# Reviewing a nanobody interface on a bacterial phosphatase-family protein

A leucine in a target loop stands out at this site: the starting nanobody reaches it from CDR1, CDR3 and the framework at once. The target is a phosphotyrosine protein phosphatase I domain-containing protein from an Acidobacteriota bacterium. All structures and shifts in binding here come from a model that assesses predicted interfaces, not from measurement.

Target sequence: MKEILFLCQHGGAKSVIAASHFNRVAAERGLPFVATAAAAEDPYDTVPAPVADYLHREGTDVRELTPHHVAPEEIETAARIITIGCDLSGAHERWDDVPAASEDLEGSVVAIRRHVERLAEDLDGDR

Starting nanobody: EVQLVESGGGVVQPGGSLRLSCVASRINLAYYAMAWYRQTPGNQRDWLATIATRGKIIYADSVKGRFTVSRDNAKNTVYLQMNSLRPEDTALYYCRDILFSYWGQGTLVTVSS

Computed backbone of the complex, before any changes:
Amino acid sequence: MKEILFLCQHGGAKSVIAASHFNRVAAERGLPFVATAAAAEDPYDTVPAPVADYLHREGTDVRELTPHHVAPEEIETAARIITIGCDLSGAHERWDDVPAASEDLEGSVVAIRRHVERLAEDLDGDR
Amino acid sequence: EVQLVESGGGVVQPGGSLRLSCVASRINLAYYAMAWYRQTPGNQRDWLATIATRGKIIYADSVKGRFTVSRDNAKNTVYLQMNSLRPEDTALYYCRDILFSYWGQGTLVTVSS
């Protein structure tokens, strides 16, 4: 099983949405990948309520979960590292066209889903 | 707070069997990929198996055919059935939630004659 690492600045919104959606798509398509969400900078104490409510409606309960700062071991073991509106030296992809979830949650979700679908297609072609 | 609790470890003879359990609190395991790892002193954790949200399971080559992962959503529990145990399987065994990288405390398995 190969690991995808999604990073956003605080680990509580864009990265969580991306990892949650990717894990669903990967399971549905039988891709040998799983995804983890983390913060590239200071993590939030909790997932913001609008994001948690959205994910709960999609069948993922993150209300009790705490975002974490990315660990060096996660960077070393990831098959792909994807940054969403943040920076990490050595990232494989950057998704810089995703609006901030606090400003436009719906637009953020749409953009992330499009990127995840393209990523899943690329990984399916590589198996 | 979210907790993962492993249990079922113990001492067993070579060729024996054990069933490990991972029980979660405050999260519903049905919505997460869960994984089993093991660790010997002084080494990094070794990945053993992953169970995806839809129940697809992938094993490390070193345990394929001997270990089986299953999930019981009603009990919020993931299992690791270990058969044909060998001395090299002696380790601390962990379960992990992949989405946020929560780890359990581990349960010790000792295989010795």
């Amino acid at each position: 099983m190969k690991e995808i690492l999604f990073l956003c600045q605080h680990g509580g919104a864009k990265s969580v949405i991306a990892a949650s959606h990717f894990n669903r798509v990967a399971a549905e398509r039988g891709l040998p990948f799983v995804a983890t969400a983390a913060a590239a900078e200071d993590p939030y104490d909790t997932v913001p309520a609008p994001v948690a409510d959205y994910l709960h409606r999609e069948g993922t309960d993150v209300r009790e979960l705490t975002p974490h700062h990315v660990a060096p071991e996660e960077i070393e073991t990831a098959a792909r590292i994807i940054t969403i509106g943040c920076d990490l030296s050595g990232a494989h992809e950057r998704w810089d066209d995703v609006p901030a979830a606090s400003e436009d949650l719906e637009g953020s979700v749409v953009a992330i889903r499009r990127h995840v679908e393209r990523l899943a297609e690329d990984l399916d072609g590589d198996r | 707070e979210v907790q993962l609790v492993e249990s079922g470890g113990g001492v067993v003879q070579p060729g024996g069997s054990l069933r490990l359990s991972c029980v979660a609190s405050r999260i519903n395991l049905a919505y997460y990929a869960m994984a089993w790892y093991r660790q010997t002193p002084g080494n990094q954790r070794d990945w053993l198996a992953t169970i995806a949200t839809r129940g697809k399971i992938i094993y490390a080559d070193s345990v394929k055919g001997r270990f089986t992962v299953s999930r019981d959503n009603a009990k919020n529990t993931v299992y690791l059935q270990m058969n044909s145990l060998r001395p090299e399987d002696t380790a601390l065994y962990y379960c992990r939630d992949i989405l946020f990288s929560y780890w359990g405390q581990g349960t010790l398995v000792t295989v010795s004659s």

Residues are numbered sequentially along each chain, not by an antibody scheme. The leucine is target L65. Every change is made in the nanobody, and each round is compared with the incumbent, the best design so far.

## Round 1: L99V and S101G

Together, L99V and S101G in CDR3 are predicted to diminish binding sharply, and the starting design stays. L99 rests against target A19 and forms a backbone hydrogen bond with target A37, while S101 only grazes the surface. The variant cannot be placed reliably. Valine's shorter reach or glycine's flexibility could be responsible.

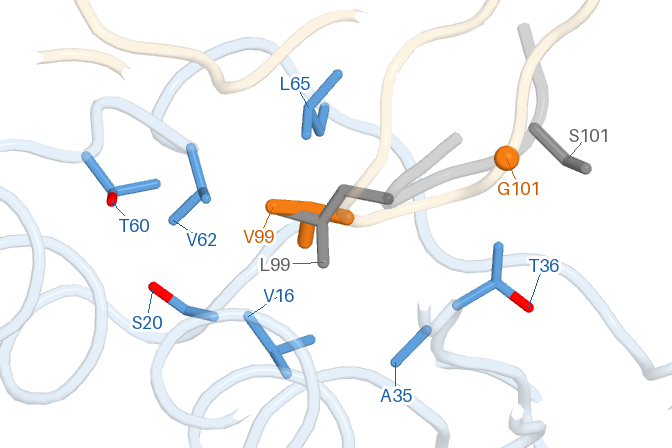
L99V and S101G near target V16, S20 and T36, with old side chains in gray, new ones in orange and target residues in blue. Here and below, any dashes link polar atoms that lie close in one sampled model; some don't hold up in repeat predictions, and the text doesn't count them.

## Round 2: Y31T

Y31T in CDR1 is predicted to boost binding and becomes the incumbent. The tyrosine lies against target G59 and T60, whereas threonine merely brushes G59. Nanobody S101 also gains a hydrogen bond to target E74. Less local contact does not explain the gain, though a smaller side chain may let the nanobody settle differently.

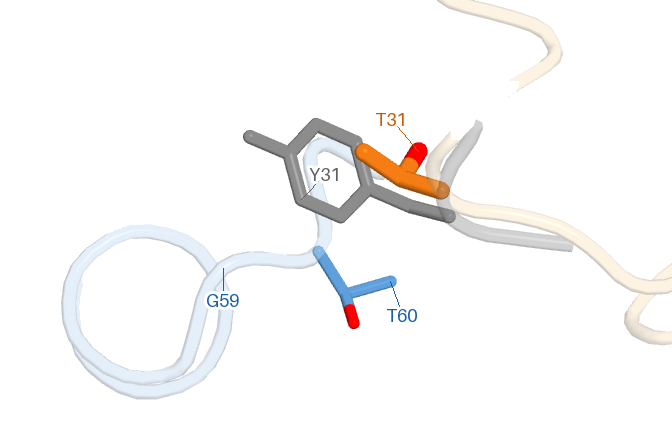
Y31T beside target G59 and T60.

## Round 3: A33V

With A33V in CDR1, predicted binding is essentially unchanged, so the incumbent holds. Alanine just reaches target V34, while valine sits against both V34 and target N23. Losses elsewhere may offset this: nanobody R54 leaves target E28, and S101 loses its bond to target E74.

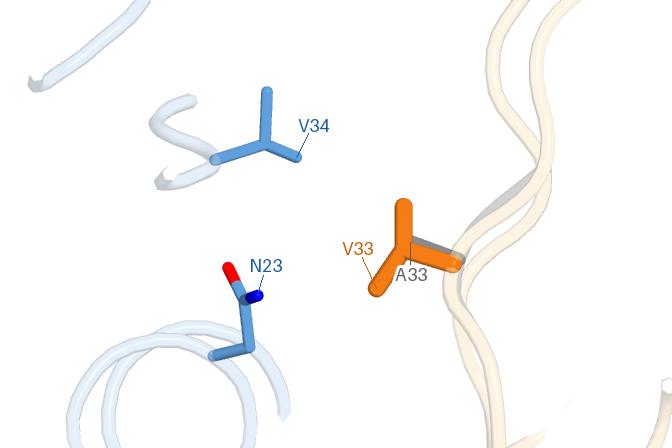
A33V with target N23 and V34.

## Round 4: T31K

T31K in CDR1 is predicted to diminish binding greatly and is dropped. Threonine's slight contact with target G59 gives way to a complex the model cannot settle. Since tyrosine fits here, size alone is an unlikely cause. Lysine's charge or flexibility may matter, but the contacts do not say.

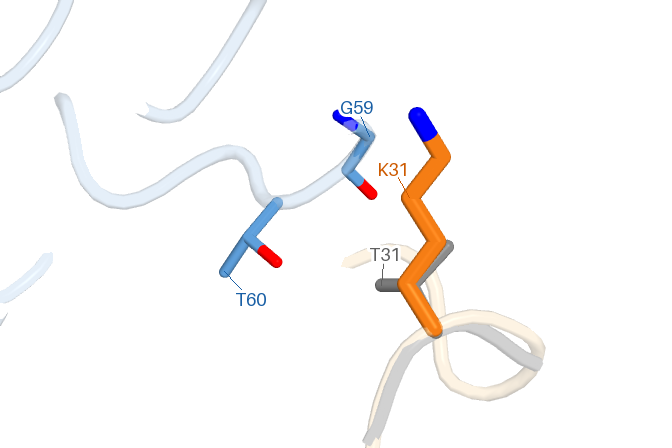
T31K overlaid on the earlier pose, by target G59 and T60.

## Round 5: K56R and I58H

The CDR2 pair K56R and I58H leaves predicted binding about level and is not adopted. K56 hydrogen-bonds to the backbone of target G30, while arginine simply leans on that residue. Histidine keeps isoleucine's contacts with target M1 and P32. This edge seems to have some latitude in the current pose.

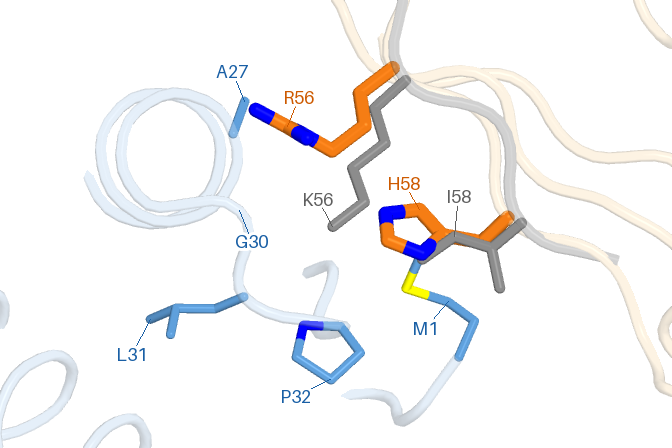
K56R and I58H near target M1, G30 and P32.

## Round 6: Y32N and R96Q

Combining Y32N in CDR1 with R96Q in CDR3 is predicted to diminish binding severely, and neither is kept. Y32 touches target L65 and hydrogen-bonds to the backbone of target D61. R96 forms a salt bridge with target E3 and a hydrogen bond with target T36. No dependable pose emerges. Neutral glutamine cannot make that salt bridge, although asparagine may contribute to the loss too.

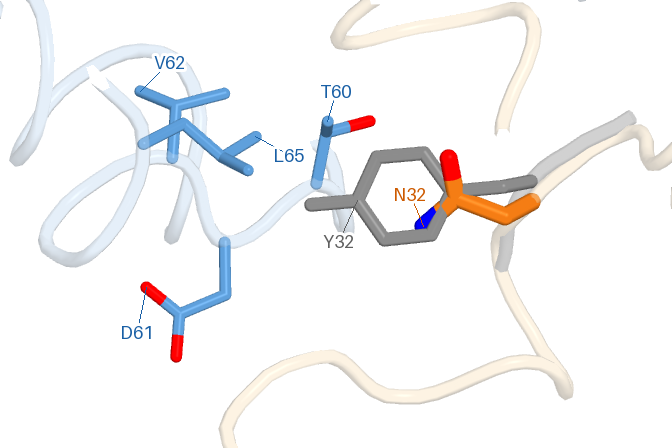
Y32N overlaid on the earlier pose, near target D61 and L65.

## Round 7: A52E and R96L

A52E in CDR2 with R96L in CDR3 is expected to diminish binding steeply, leaving the incumbent in place. A52 skims target A27, and the variant's placement is uncertain. Leucine offers target E3 no polar partner, while glutamate would bring a charge beside a nonpolar helix residue. Either could be costly.

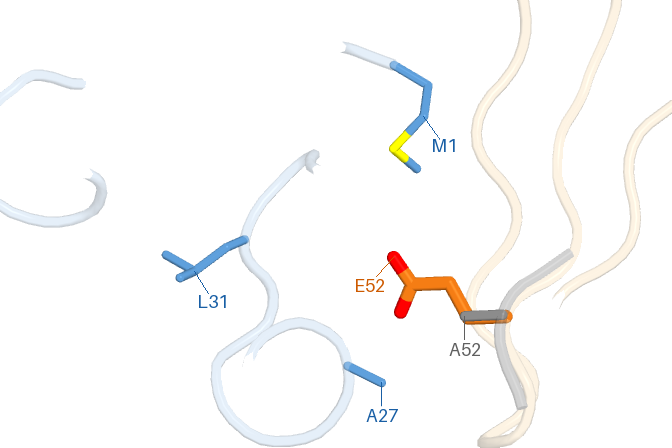
A52E overlaid on the earlier pose, near target A27 and L31.

## Round 8: T50R and F100I

T50R in CDR2 and F100I in CDR3 are predicted to diminish binding heavily and are discarded. T50 touches target M1. F100 nestles among target V16, V47, L65, T66 and P67, with its backbone bonded to target H68. The variant finds no convincing position. Isoleucine may underfill the ring's space, or arginine may crowd target M1.

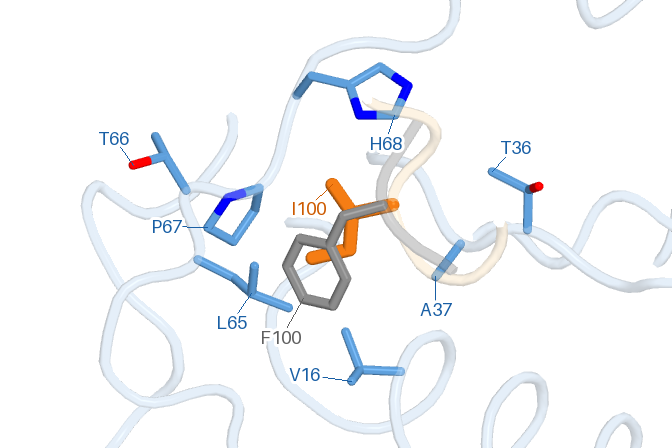
F100I among target V16, L65, T66 and P67.

## Round 9: R26S and L99G

For R26S in CDR1 with L99G in CDR3, the model expects greatly diminished binding, and the incumbent stands. R26 lies along target E64, and L99 against target A19. With both side chains cut back, no pose is trustworthy. Glycine could also loosen the backbone that pairs with target A37.

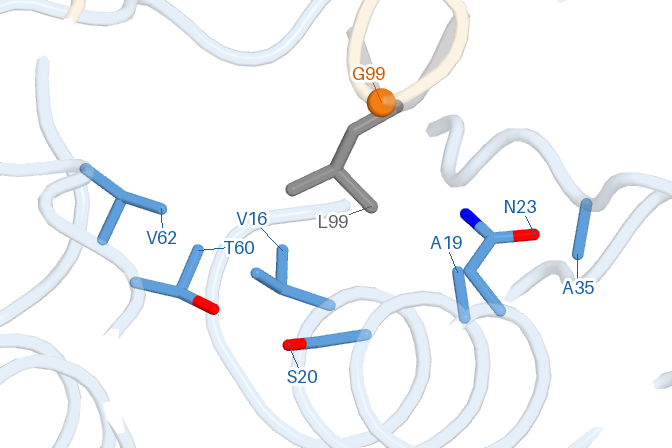
L99G overlaid on the earlier pose, near target V16, A19 and S20.

## Round 10: R96Q and F100L

Within CDR3, R96Q plus F100L is predicted to diminish binding markedly and goes no further. The changes remove the charge facing target E3 and the ring beside target V16 and L65, and the docking becomes unreliable. Leucine is hydrophobic but may lack the needed shape. Its effect cannot be separated from glutamine's.

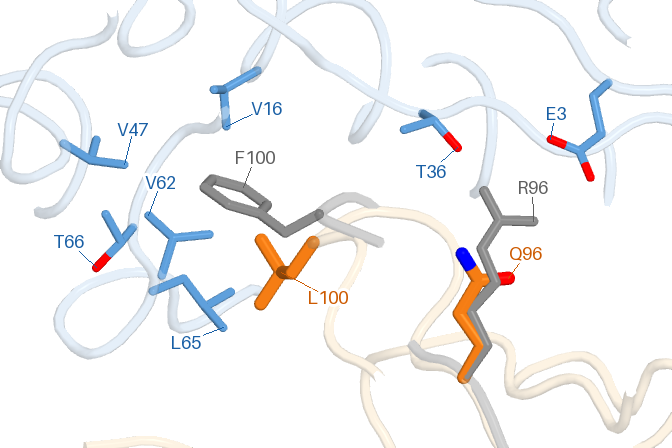
R96Q and F100L overlaid on the earlier pose, with target E3, V16 and L65.

## Round 11: I58L and F100P

I58L in CDR2 with F100P in CDR3 is set aside, as it is predicted to diminish binding drastically. No credible complex forms. Leucine is a mild substitute beside target M1 and P32, so proline is the likelier cause: it removes the aromatic ring and constrains the backbone that bonds to target H68.

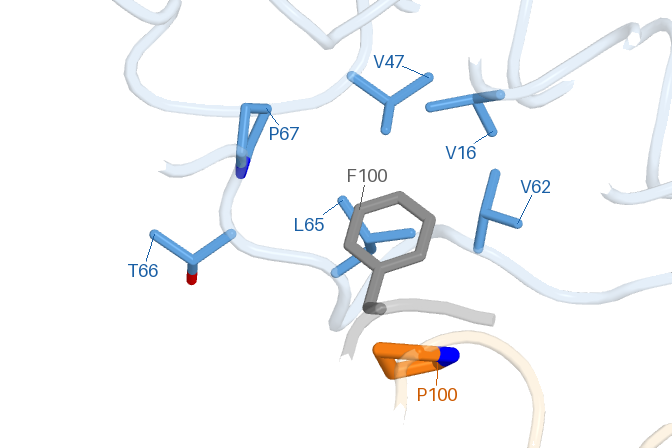
F100P near target V16, V47 and P67.

## Round 12: R26I and R96T

R26I in CDR1 and R96T in CDR3 are predicted to diminish binding substantially, so both arginines stay. They normally meet target E64 and E3 respectively, and without them the pose is unresolved. Losing positive charge opposite these glutamates is a plausible reason.

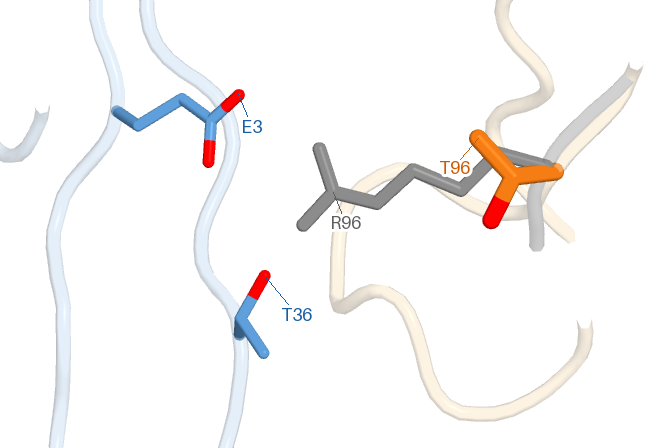
R96T overlaid on the earlier pose, with target E3 and T36.

## Round 13: R96K and F100I

The CDR3 changes R96K and F100I are expected to diminish binding by a wide margin and are not retained. Lysine preserves the charge facing target E3, yet the model cannot seat the nanobody. Arginine's geometry may matter, or losing the ring beside target L65 may be enough by itself.

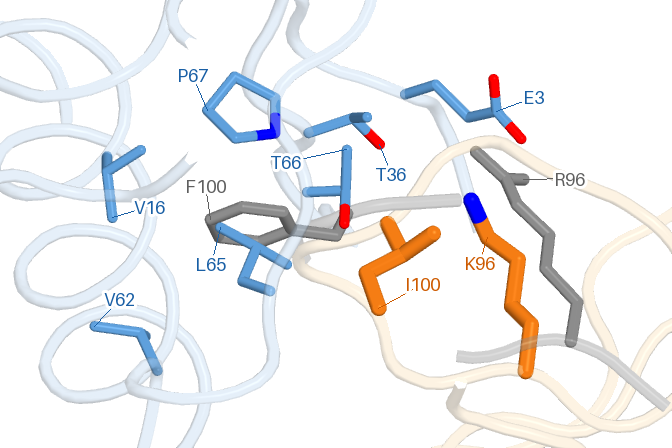
R96K and F100I with target E3, T36, V16 and L65.

## Round 14: Y32Q and A33V

In CDR1, Y32Q with A33V is predicted to boost binding strongly, making this the new incumbent. Glutamine keeps the hydrogen bond to the backbone of target D61 but gives up target L65. V33 lightly touches target N23. Nanobody T31 now meets target T60 and D61, and L99 reaches target V16, while contacts from V2, T50 and R54 are lost.

A33V alone makes little difference in round 3, so the gain probably comes from Y32Q or from the pairing. A slimmer side chain that keeps the bond may let CDR1 sit closer.

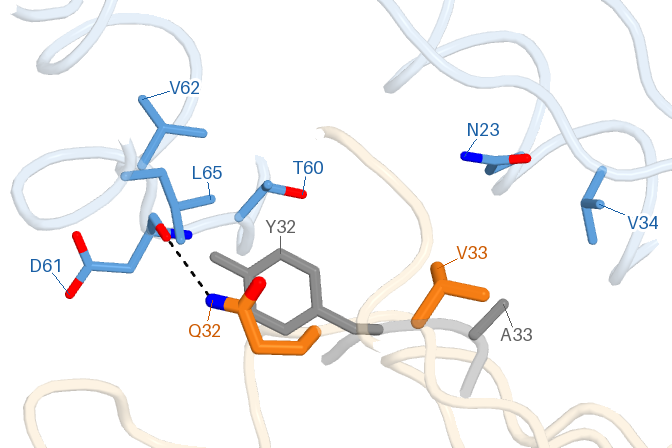
Y32Q and A33V near target N23, V34, D61 and L65.

## Round 15: I58H

Alone, I58H in CDR2 is predicted to diminish binding, and isoleucine stays. I58 now grazes target A27 and L31, whereas histidine rests on target M1. Nanobody I98 gains a backbone bond to target T36, but L99 loses target V16 and S20, suggesting a shift that costs CDR3 some packing. Given round 5, histidine's effect seems to depend on the surrounding sequence.

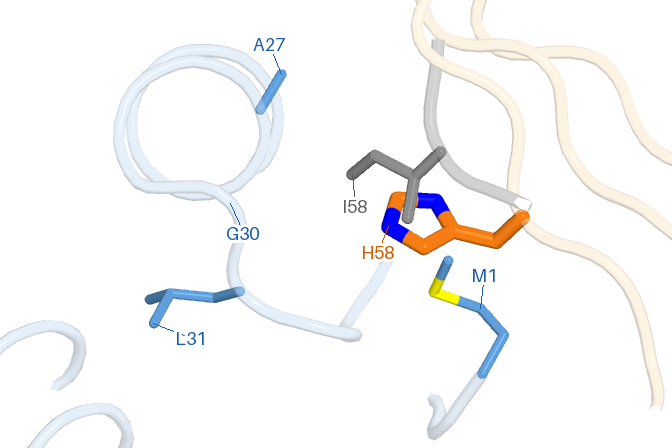
I58H near target M1, A27 and L31.

## Round 16: R26H and A52L

Pairing R26H in CDR1 with A52L in CDR2 is predicted to diminish binding considerably, and the incumbent remains. Leucine improves contact with target A27, but histidine trades the salt bridge to target E64 for a faint touch. Nanobody V2 also leaves target E64, and L99 loses target V16 and S20. These losses appear to outweigh new backbone bonds involving nanobody T31 and I98.

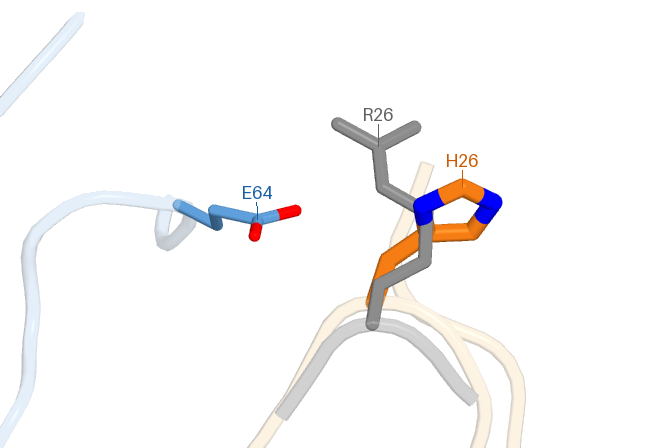
R26H beside target E64.

## Round 17: Y102K

Y102K in CDR3 is expected to diminish binding and is not carried forward. Tyrosine covers target L65 and hydrogen-bonds to the backbone of target T66, while lysine makes no lasting contact. L99 also loses target V16, despite small additions elsewhere. Tyrosine probably suits this spot by supplying both a flat hydrophobic face and a hydrogen bond.

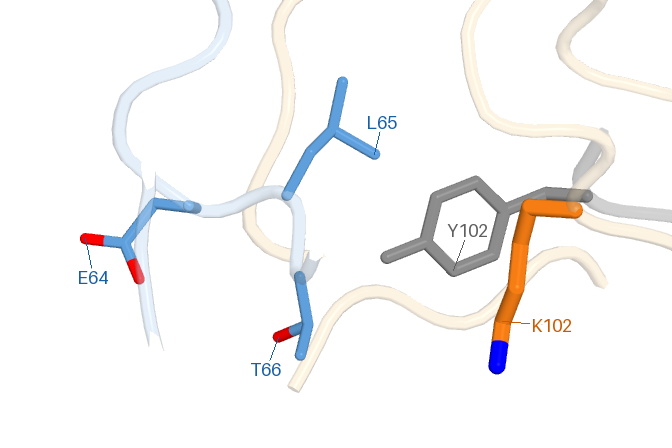
Y102K with target E64, L65 and T66.

## Round 18: I58N and R96S

I58N in CDR2 and R96S in CDR3 are together predicted to diminish binding sharply, and both are dropped. The model offers no firm placement. Serine cannot maintain the salt bridge to target E3, which seems a larger loss than isoleucine's light contact with target A27 and L31.

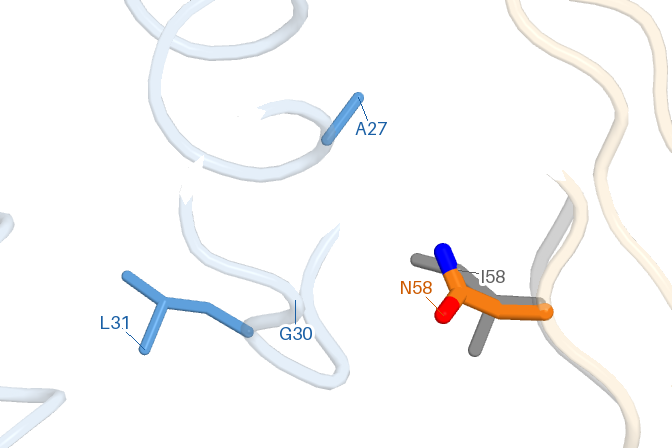
I58N overlaid on the earlier pose, near target A27, G30 and L31.

## Round 19: A52F and T53I

The CDR2 neighbors A52F and T53I are predicted to boost binding and join the incumbent. Alanine only skims target A27, but phenylalanine lies across target N23 and A27. Threonine's faint contact with target G59 becomes isoleucine's packing against target T60. Nanobody I58 regains target M1, though L99 leaves target S20. The larger nonpolar side chains plausibly fill spare room, but neither is tested alone.

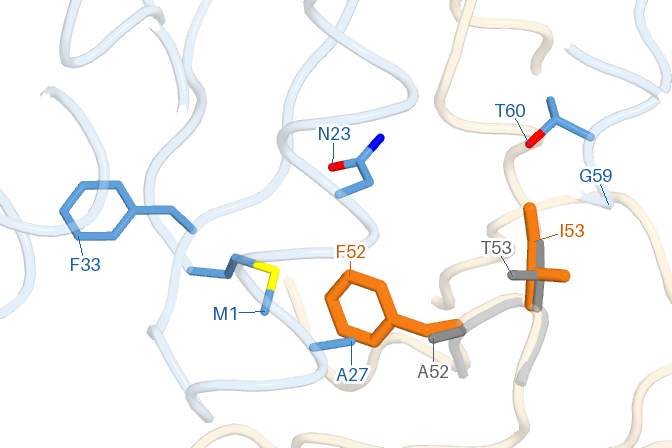
A52F and T53I near target N23, A27, G59 and T60.

## The resulting design

The best design comes from round 19 and carries Y31T, Y32Q, A33V, A52F and T53I. Its interface is modelled with confidence, and its predicted binding is far stronger than the starting nanobody's.

Final nanobody: EVQLVESGGGVVQPGGSLRLSCVASRINLATQVMAWYRQTPGNQRDWLATIFIRGKIIYADSVKGRFTVSRDNAKNTVYLQMNSLRPEDTALYYCRDILFSYWGQGTLVTVSS

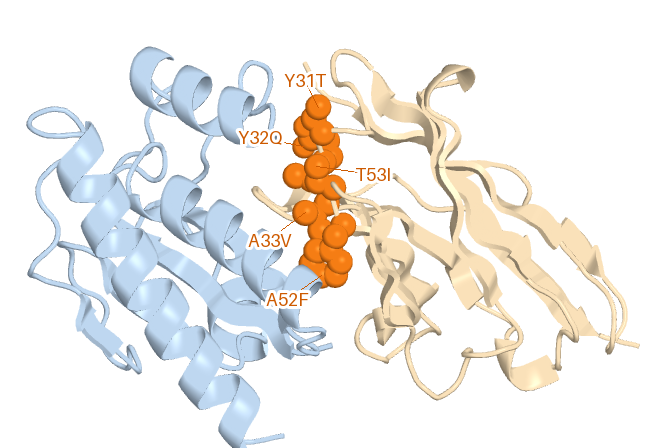
The whole final complex, with the target in pale blue, the nanobody in pale orange and changed side chains as orange spheres.

## What the predictions favor

The predictions favor keeping CDR3 intact: R96 paired with target E3, L99 against target V16 and A19, F100 in the hollow around target V16, V47 and P67, and Y102 over target L65. Every variant at 96, 99 or 100 fares far worse, although each includes a second change, so their individual importance is inferred. The same caution applies to R26 opposite target E64.

The predicted gains lie in CDR1 and CDR2. Along the target's G59 to D61 loop, they favor a small threonine at nanobody position 31 and a glutamine at 32 that preserves the backbone hydrogen bond. Phenylalanine at 52 and isoleucine at 53, taken together, appear to suit the target's N23 and A27 helix face and nearby T60.

The models argue against lysine at 31 or 102, histidine at 58 in the later pose, and removing either arginine that faces target E3 or E64.